Scientist: Which surface does this 82-residue minibinder cover? Its target is a Clostridia protein containing a transcriptional coactivator p15 (PC4) C-terminal domain.

Target: MVVKNGEITKTFGVISEGKWNKEVNLISWNGRKEQIDIRGWNDTHTECAKGVVLSLEEAKALRDILNGMEL

Starting binder: QLHLTMKDLNKSPKFNAFLDRMDGTGLMPEILNFVSDVLEEAEKVGIEKLEKVAKIIAKKYVKSGVSKKDLEELINIMVEAA

Backbone model:
């Protein structure tokens, strides 16, 4: 979908590249407080896929879960 | 009011409370696109038709993940702000 009223304030990294580049970012939606956001973006960051938002605590929990996985 | 803008909505206590409830859902881009689509269409056809165009546009968002109840609440907030 076309992105309206959203700003990527920091990019942490790209998980995968393709039609959508799956990224981990800080995003401010509608000028509101930044949130950790995981979603696909086109190359120009003008369109995005559905995503998941994490609080800092949720991100820490996800980190611990991923570190415990056999990957 | 002849025009309703996102800036006007950002002054609405009910709109801000709605967005506060939706924080952390991951649905903010869907919600903001719905609002923007409604504001844009209402600018074209006239603010007096806001509710009608909002209900039509809401059909576009049926599978967005935003519930019908939340879309209806959002429409009511926009109508009140107009």
């Amino acid at each position: 979908m076309v992105v309206k009223n959203g700003e990527i304030t920091k990019t942490f990294g790209v998980i995968s590249e393709g039609k959508w580049n799956k990224e981990v970012n800080l995003i401010s939606w509608n000028g509101r407080k930044e949130q950790i956001d995981i979603r696909g973006w086109n190359d120009t960051h003008t369109e995005c896929a559905k995503g998941v938002v994490l609080s800092l605590e949720e991100a820490k929990a996800l980190r611990d879960i991923l570190n415990g996985m056999e990957l | 009011q002849l025009h309703l803008t996102m800036k006007d909505l950002n002054k609405s206590p009910k709109f801000n409370a709605f967005l506060d409830r939706m924080d952390g859902t991951g649905l903010m881009p869907e919600i903001l696109n719905f609002v923007s689509d409604v504001l844009e269409e209402a600018e074209k056809v006239g603010i007096e038709k806001l509710e009608k165009v909002a209900k039509i546009i809401a059909k576009k968002y049926v599978k967005s993940g935003v519930s019908k109840k939340d879309l209806e609440e959002l429409i009511n907030i926009m109508v009140e702000a107009a």

Colleague: It covers a patch of strands and loops with an aromatic residue, W29, polar groups such as N5 and N30, and the positive charges of K4, R32, R39 and K50. All structures and binding outcomes here are computed predictions, not measurements.

Scientist: What is the expected outcome of the first round's mutation, E30L in the binder's third helix?

Colleague: Probably diminished binding, so E30 stays. Leucine rests against target M1 as glutamate does, but binder G26 loses its backbone hydrogen bond to target R39, which may explain the cost.

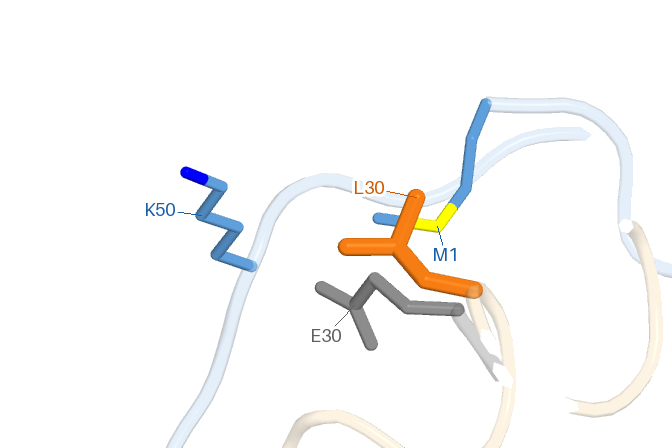
E30L is shown near target M1 and K50, with the old side chain gray, the new one orange and target residues blue. In every panel, a dashed line is a polar contact in that particular model; the discussion ignores those that don't recur across predictions.

Scientist: True or false: D23Q, in the second helix, would favor binding.

Colleague: True in the prediction, making this the best design so far. A salt bridge with target R32 becomes a hydrogen bond, and the glutamine adds packing and a backbone hydrogen bond with target Q35. Binder N16 also bonds to that arginine. The longer polar side chain may fit better here.

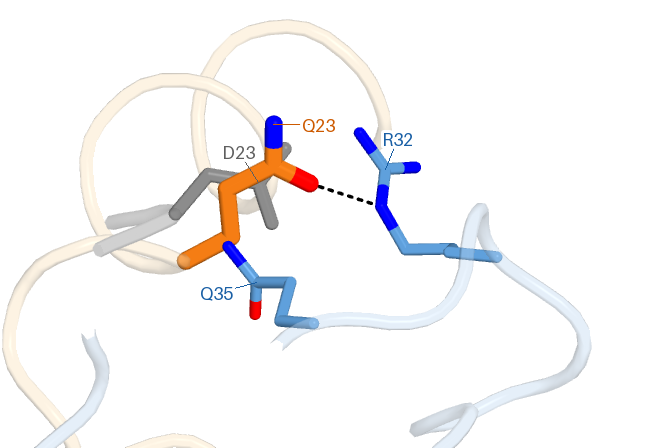
D23Q is shown with target R32 and Q35.

Scientist: With L32F added in the third helix, does the binder hold on as well as before?

Colleague: Yes, and it is predicted to do better, so F32 is kept. The ring retains leucine's contacts with target N5, W29 and N30 and also reaches K4. Broader packing plausibly outweighs the contacts that binder N33 and D37 lose with that lysine, including a salt bridge.

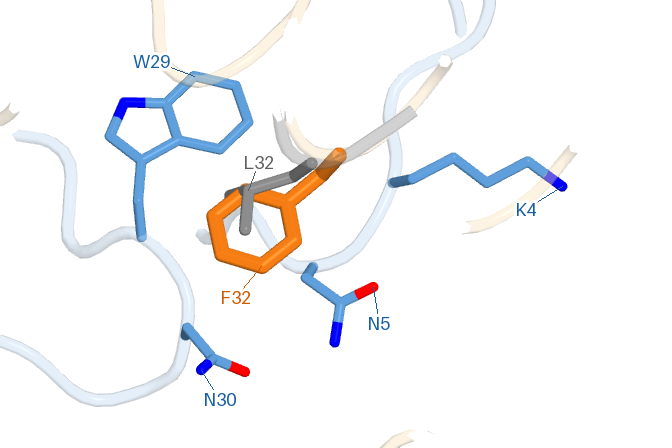
L32F is shown with target K4, N5, W29 and N30.

Scientist: What should we expect from P29K?

Colleague: Probably much weaker binding, so proline stays. Near the start of the third helix, it nestles against target M1, W29, R39 and C48. With lysine, no reliable bound arrangement emerges. A long, positive side chain may be unwelcome beside that arginine.

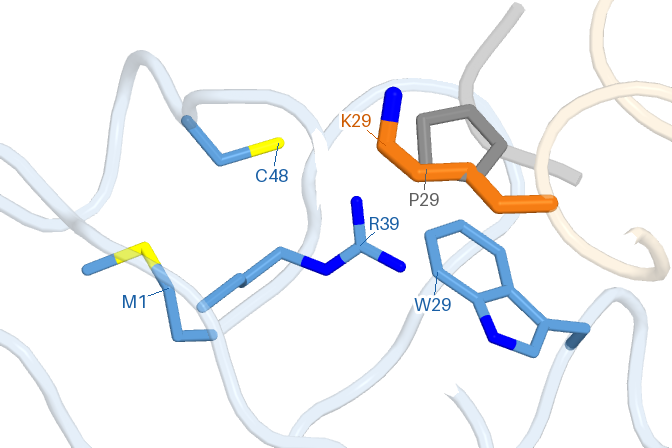
P29K is shown with target M1, W29, R39 and C48.

Scientist: True or false: M6F, F15P and L19F together would favor binding.

Colleague: False; predicted binding is far worse. Beforehand, binder M6 in the first helix grazes target N5 and N30, while in the second helix F15 grazes target N30 and L19 leans on target R32. The variant cannot be placed with confidence. Proline may disrupt its helix, but the mutations aren't tested separately.

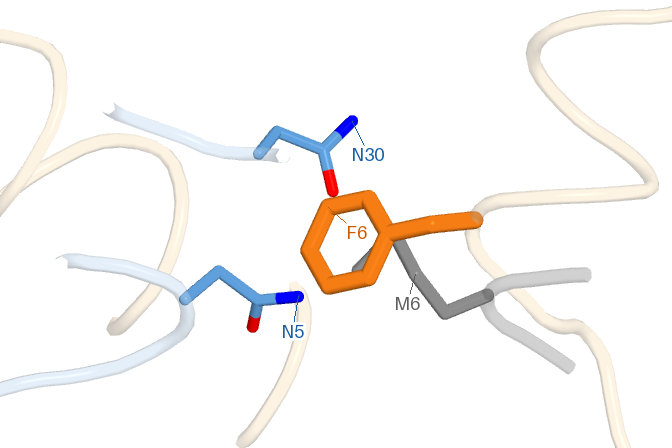
M6F is shown near target N5 and N30, with the variant laid onto the earlier design's pose.

Scientist: Does the N10D variant hold on as well?

Colleague: Yes, about as well in the model, and N10 is retained. Either side chain at this first-helix position hydrogen-bonds to target N30, so the charge seems to add little.

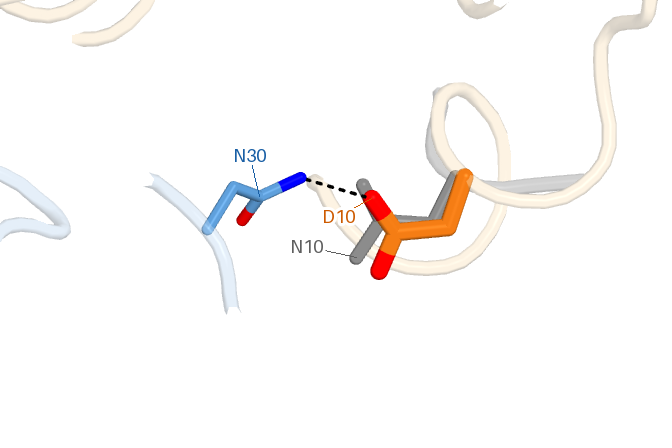
N10D is shown with target N30.

Scientist: What is expected when the reversions Q23D and F32L come with S36D, in the third helix?

Colleague: Probably diminished binding, so none is kept. Binder D23 and D37 regain salt bridges with target R32 and K4, respectively, and binder D36 adds a hydrogen bond to target N5. Leucine, however, loses the ring's contact with target K4. Undoing earlier gains probably explains the result, and S36D's own effect is unknown.

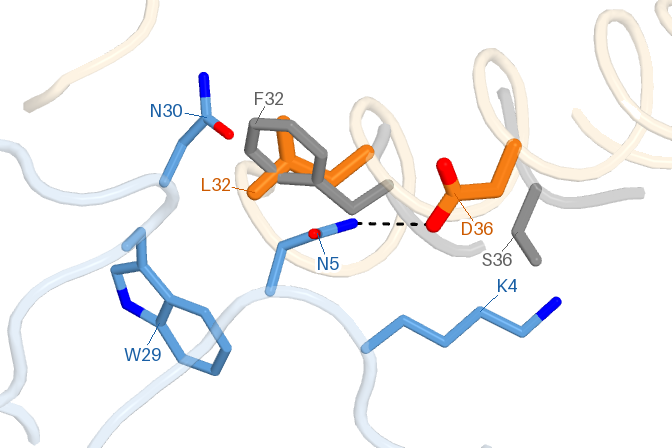
F32L and S36D are shown with target K4, N5, W29 and N30.

Scientist: True or false: S36P would improve on the best design so far.

Colleague: False; it is predicted to weaken binding greatly. Proline touches target K4 as serine does, but binder F32 loses contact with that lysine while binder D37 gains a salt bridge to it. Lacking a backbone NH, proline may distort the helix.

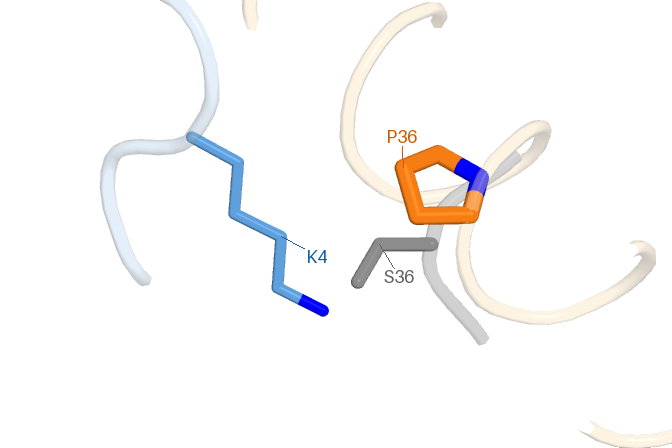
S36P is shown with target K4.

Scientist: Does a variant with R21K, G24H and S36H hold on as well?

Colleague: Yes, and even better by prediction, so all three carry forward. Before and after, binder position 21 in the second helix has no steady target contact, and loop position 24 only brushes target Q35 and V53. H36 keeps serine's contact with target K4 and adds a hydrogen bond to N5. The backbone bond to target K50 passes from binder K63 to S64, and binder P29 leaves target M1. H36 is a plausible contributor, though this round doesn't isolate it.

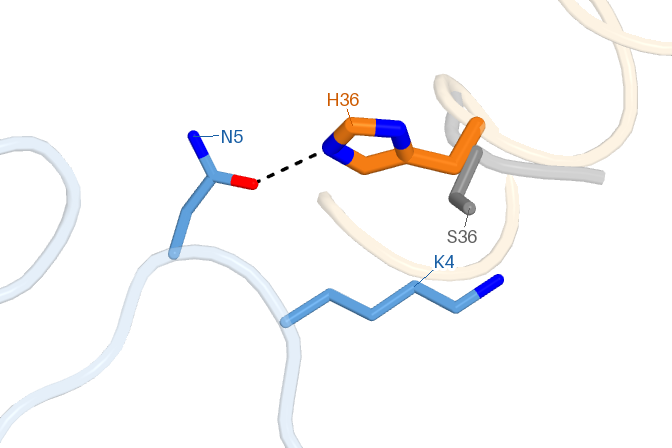
S36H is shown with target K4 and N5.

Scientist: What is the expected outcome of S64G?

Colleague: Probably unchanged binding, and serine stays. This loop position bonds to target K50 through the backbone, which glycine also does.

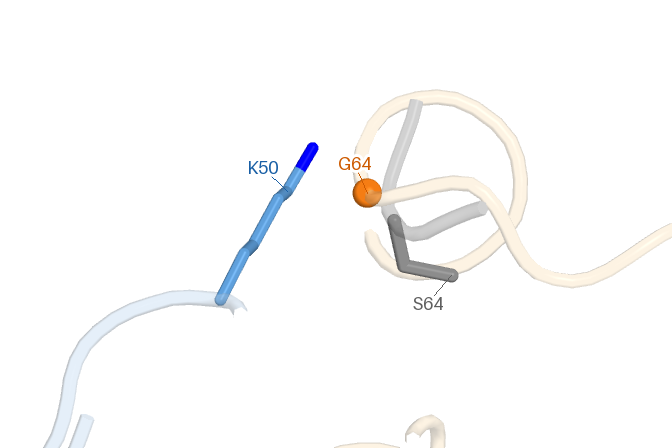
S64G is shown with target K50.

Scientist: True or false: F32Y would favor binding.

Colleague: False; modeled binding falls sharply. Tyrosine still lies against target N5, W29 and N30 but loses K4, while binder P29 regains target M1. The added hydroxyl may be hard to accommodate, shifting the ring.

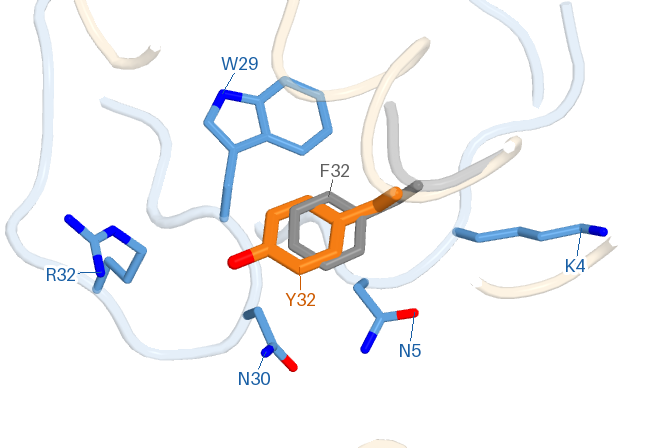
F32Y is shown with target K4, N5, W29, N30 and R32.

Scientist: Does the binder hold on as well with L19M, Q23M and G26A?

Colleague: No, its predicted hold is far weaker. Binder M19 still meets target R32, but M23 loses glutamine's hydrogen bond to it and lies against target K33 and Q35. In the binder's loop, A26 keeps the backbone bond to target R39 and adds contact with V52 and V53. Lost polar bonding or a crowded loop could be responsible.

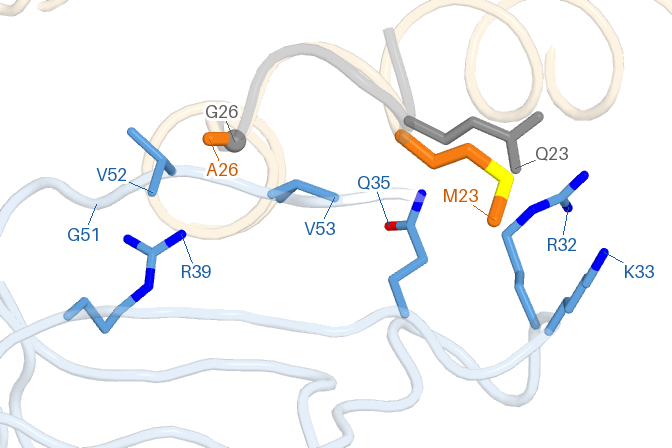
Q23M and G26A are shown with target R32, K33, Q35, R39, G51, V52 and V53.

Scientist: What should we expect from Q23E?

Colleague: Probably about the same binding, so Q23 remains. Glutamate turns the hydrogen bond with target R32 into a salt bridge and keeps the backbone bond to target Q35. Since the shorter aspartate does worse than glutamine, reach seems more important than charge.

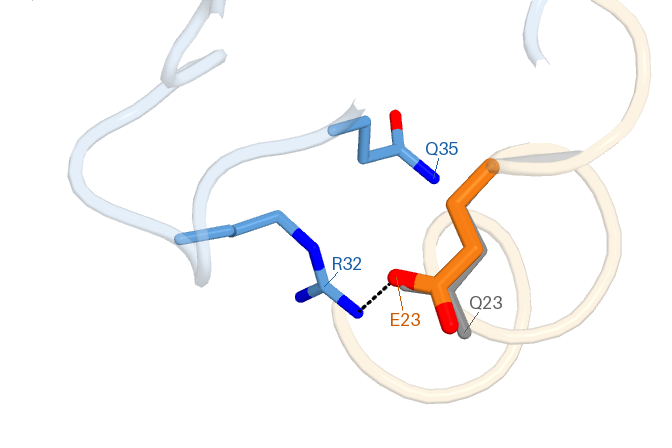
Q23E is shown with target R32 and Q35.

Scientist: True or false: N10A would favor binding.

Colleague: False; it is expected to disfavor it. Alanine hardly reaches target N30 and loses the hydrogen bond that asparagine and aspartate both make. That bond appears useful, and one gained between binder N16 and target R32 doesn't compensate.

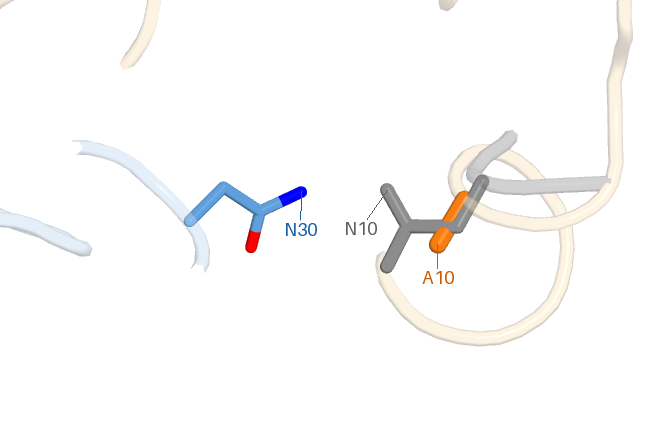
N10A is shown with target N30.

Scientist: Does the variant with F15L, L19A and E30D hold on as well?

Colleague: No, far less well in the prediction, with no dependable placement on the target. The original residues skim target N30, lean on R32 and touch M1, respectively. Shrinking them all may remove support from the interface or the binder's fold, but no single mutation can be blamed.

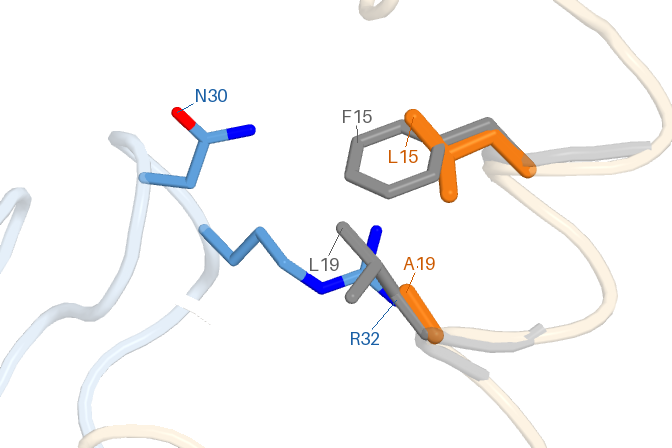
L19A and F15L are shown near target N30 and R32, with the variant laid onto the earlier design's pose.

Scientist: What is the expected outcome of G26L, M28F and F32Y together?

Colleague: Probably greatly diminished binding. Beforehand, binder G26 bonds to target R39, and binder M28 and F32 both contact target W29. The variant has no trustworthy bound structure to inspect. Crowding is possible, although F32Y is already very costly alone.

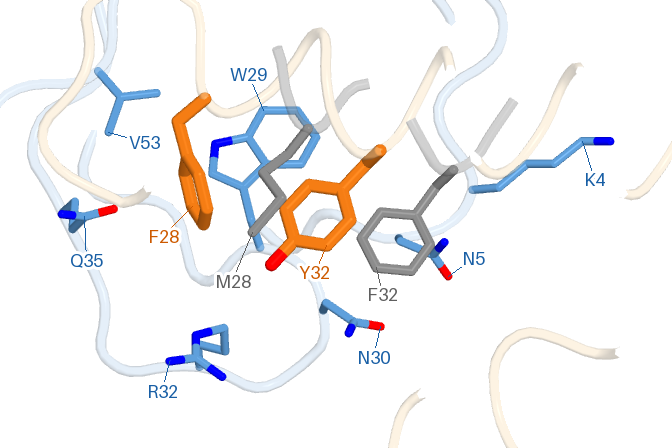
F32Y and M28F are shown with target K4, N5, W29, N30, R32, Q35 and V53.

Scientist: True or false: Q23F would favor binding.

Colleague: False; predicted binding is weaker. Like methionine, phenylalanine settles against target K33 and Q35 and keeps the backbone bond, but gives up the hydrogen bond to target R32. Although binder N16 picks up that arginine, position 23 seems to need a polar tip.

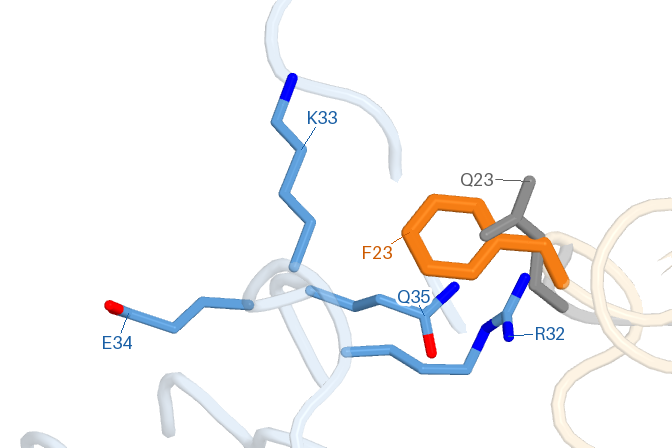
Q23F is shown with target R32, K33, E34 and Q35.

Scientist: Which design comes out best overall?

Colleague: The one carrying R21K, D23Q, G24H, L32F and S36H. It is predicted to bind far better than the start, with a confidently modeled interface.

Final binder: QLHLTMKDLNKSPKFNAFLDKMQHTGLMPEIFNFVHDVLEEAEKVGIEKLEKVAKIIAKKYVKSGVSKKDLEELINIMVEAA

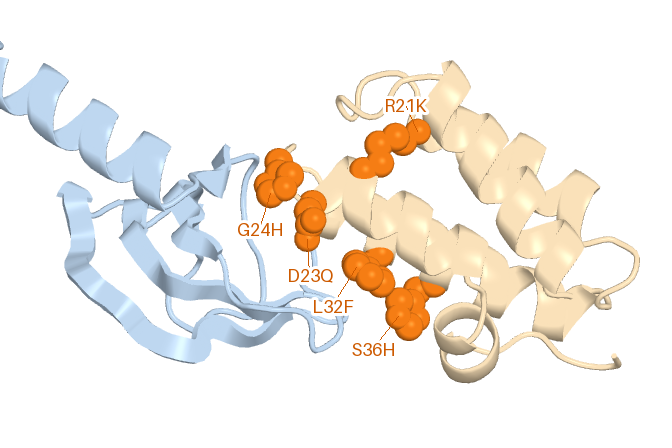
The final complex is shown with the target pale blue, the binder pale orange and side chains that differ from the start as orange spheres.

Scientist: So what does this target want from a binder?

Colleague: The predictions favor nonpolar packing around target W29 from binder M28, P29 and F32, with phenylalanine preferred over leucine or tyrosine at 32. Around that center, they favor polar partners: asparagine or aspartate at binder position 10 for target N30, and glutamine or glutamate at 23 for target R32, which binder L19 and D20 also engage.

The best design also sets binder E30 and N33 against the target's N-terminus and H36 against target K4 and N5, while binder G26 and S64 make backbone bonds to target R39 and K50.

The predictions argue against lysine at binder position 29, proline at 36, and nonpolar replacements at 10 or 23. Despite the target's positive charges, adding negative charge brings no predicted gain in these rounds, so fit and hydrogen bonding look like the better guides.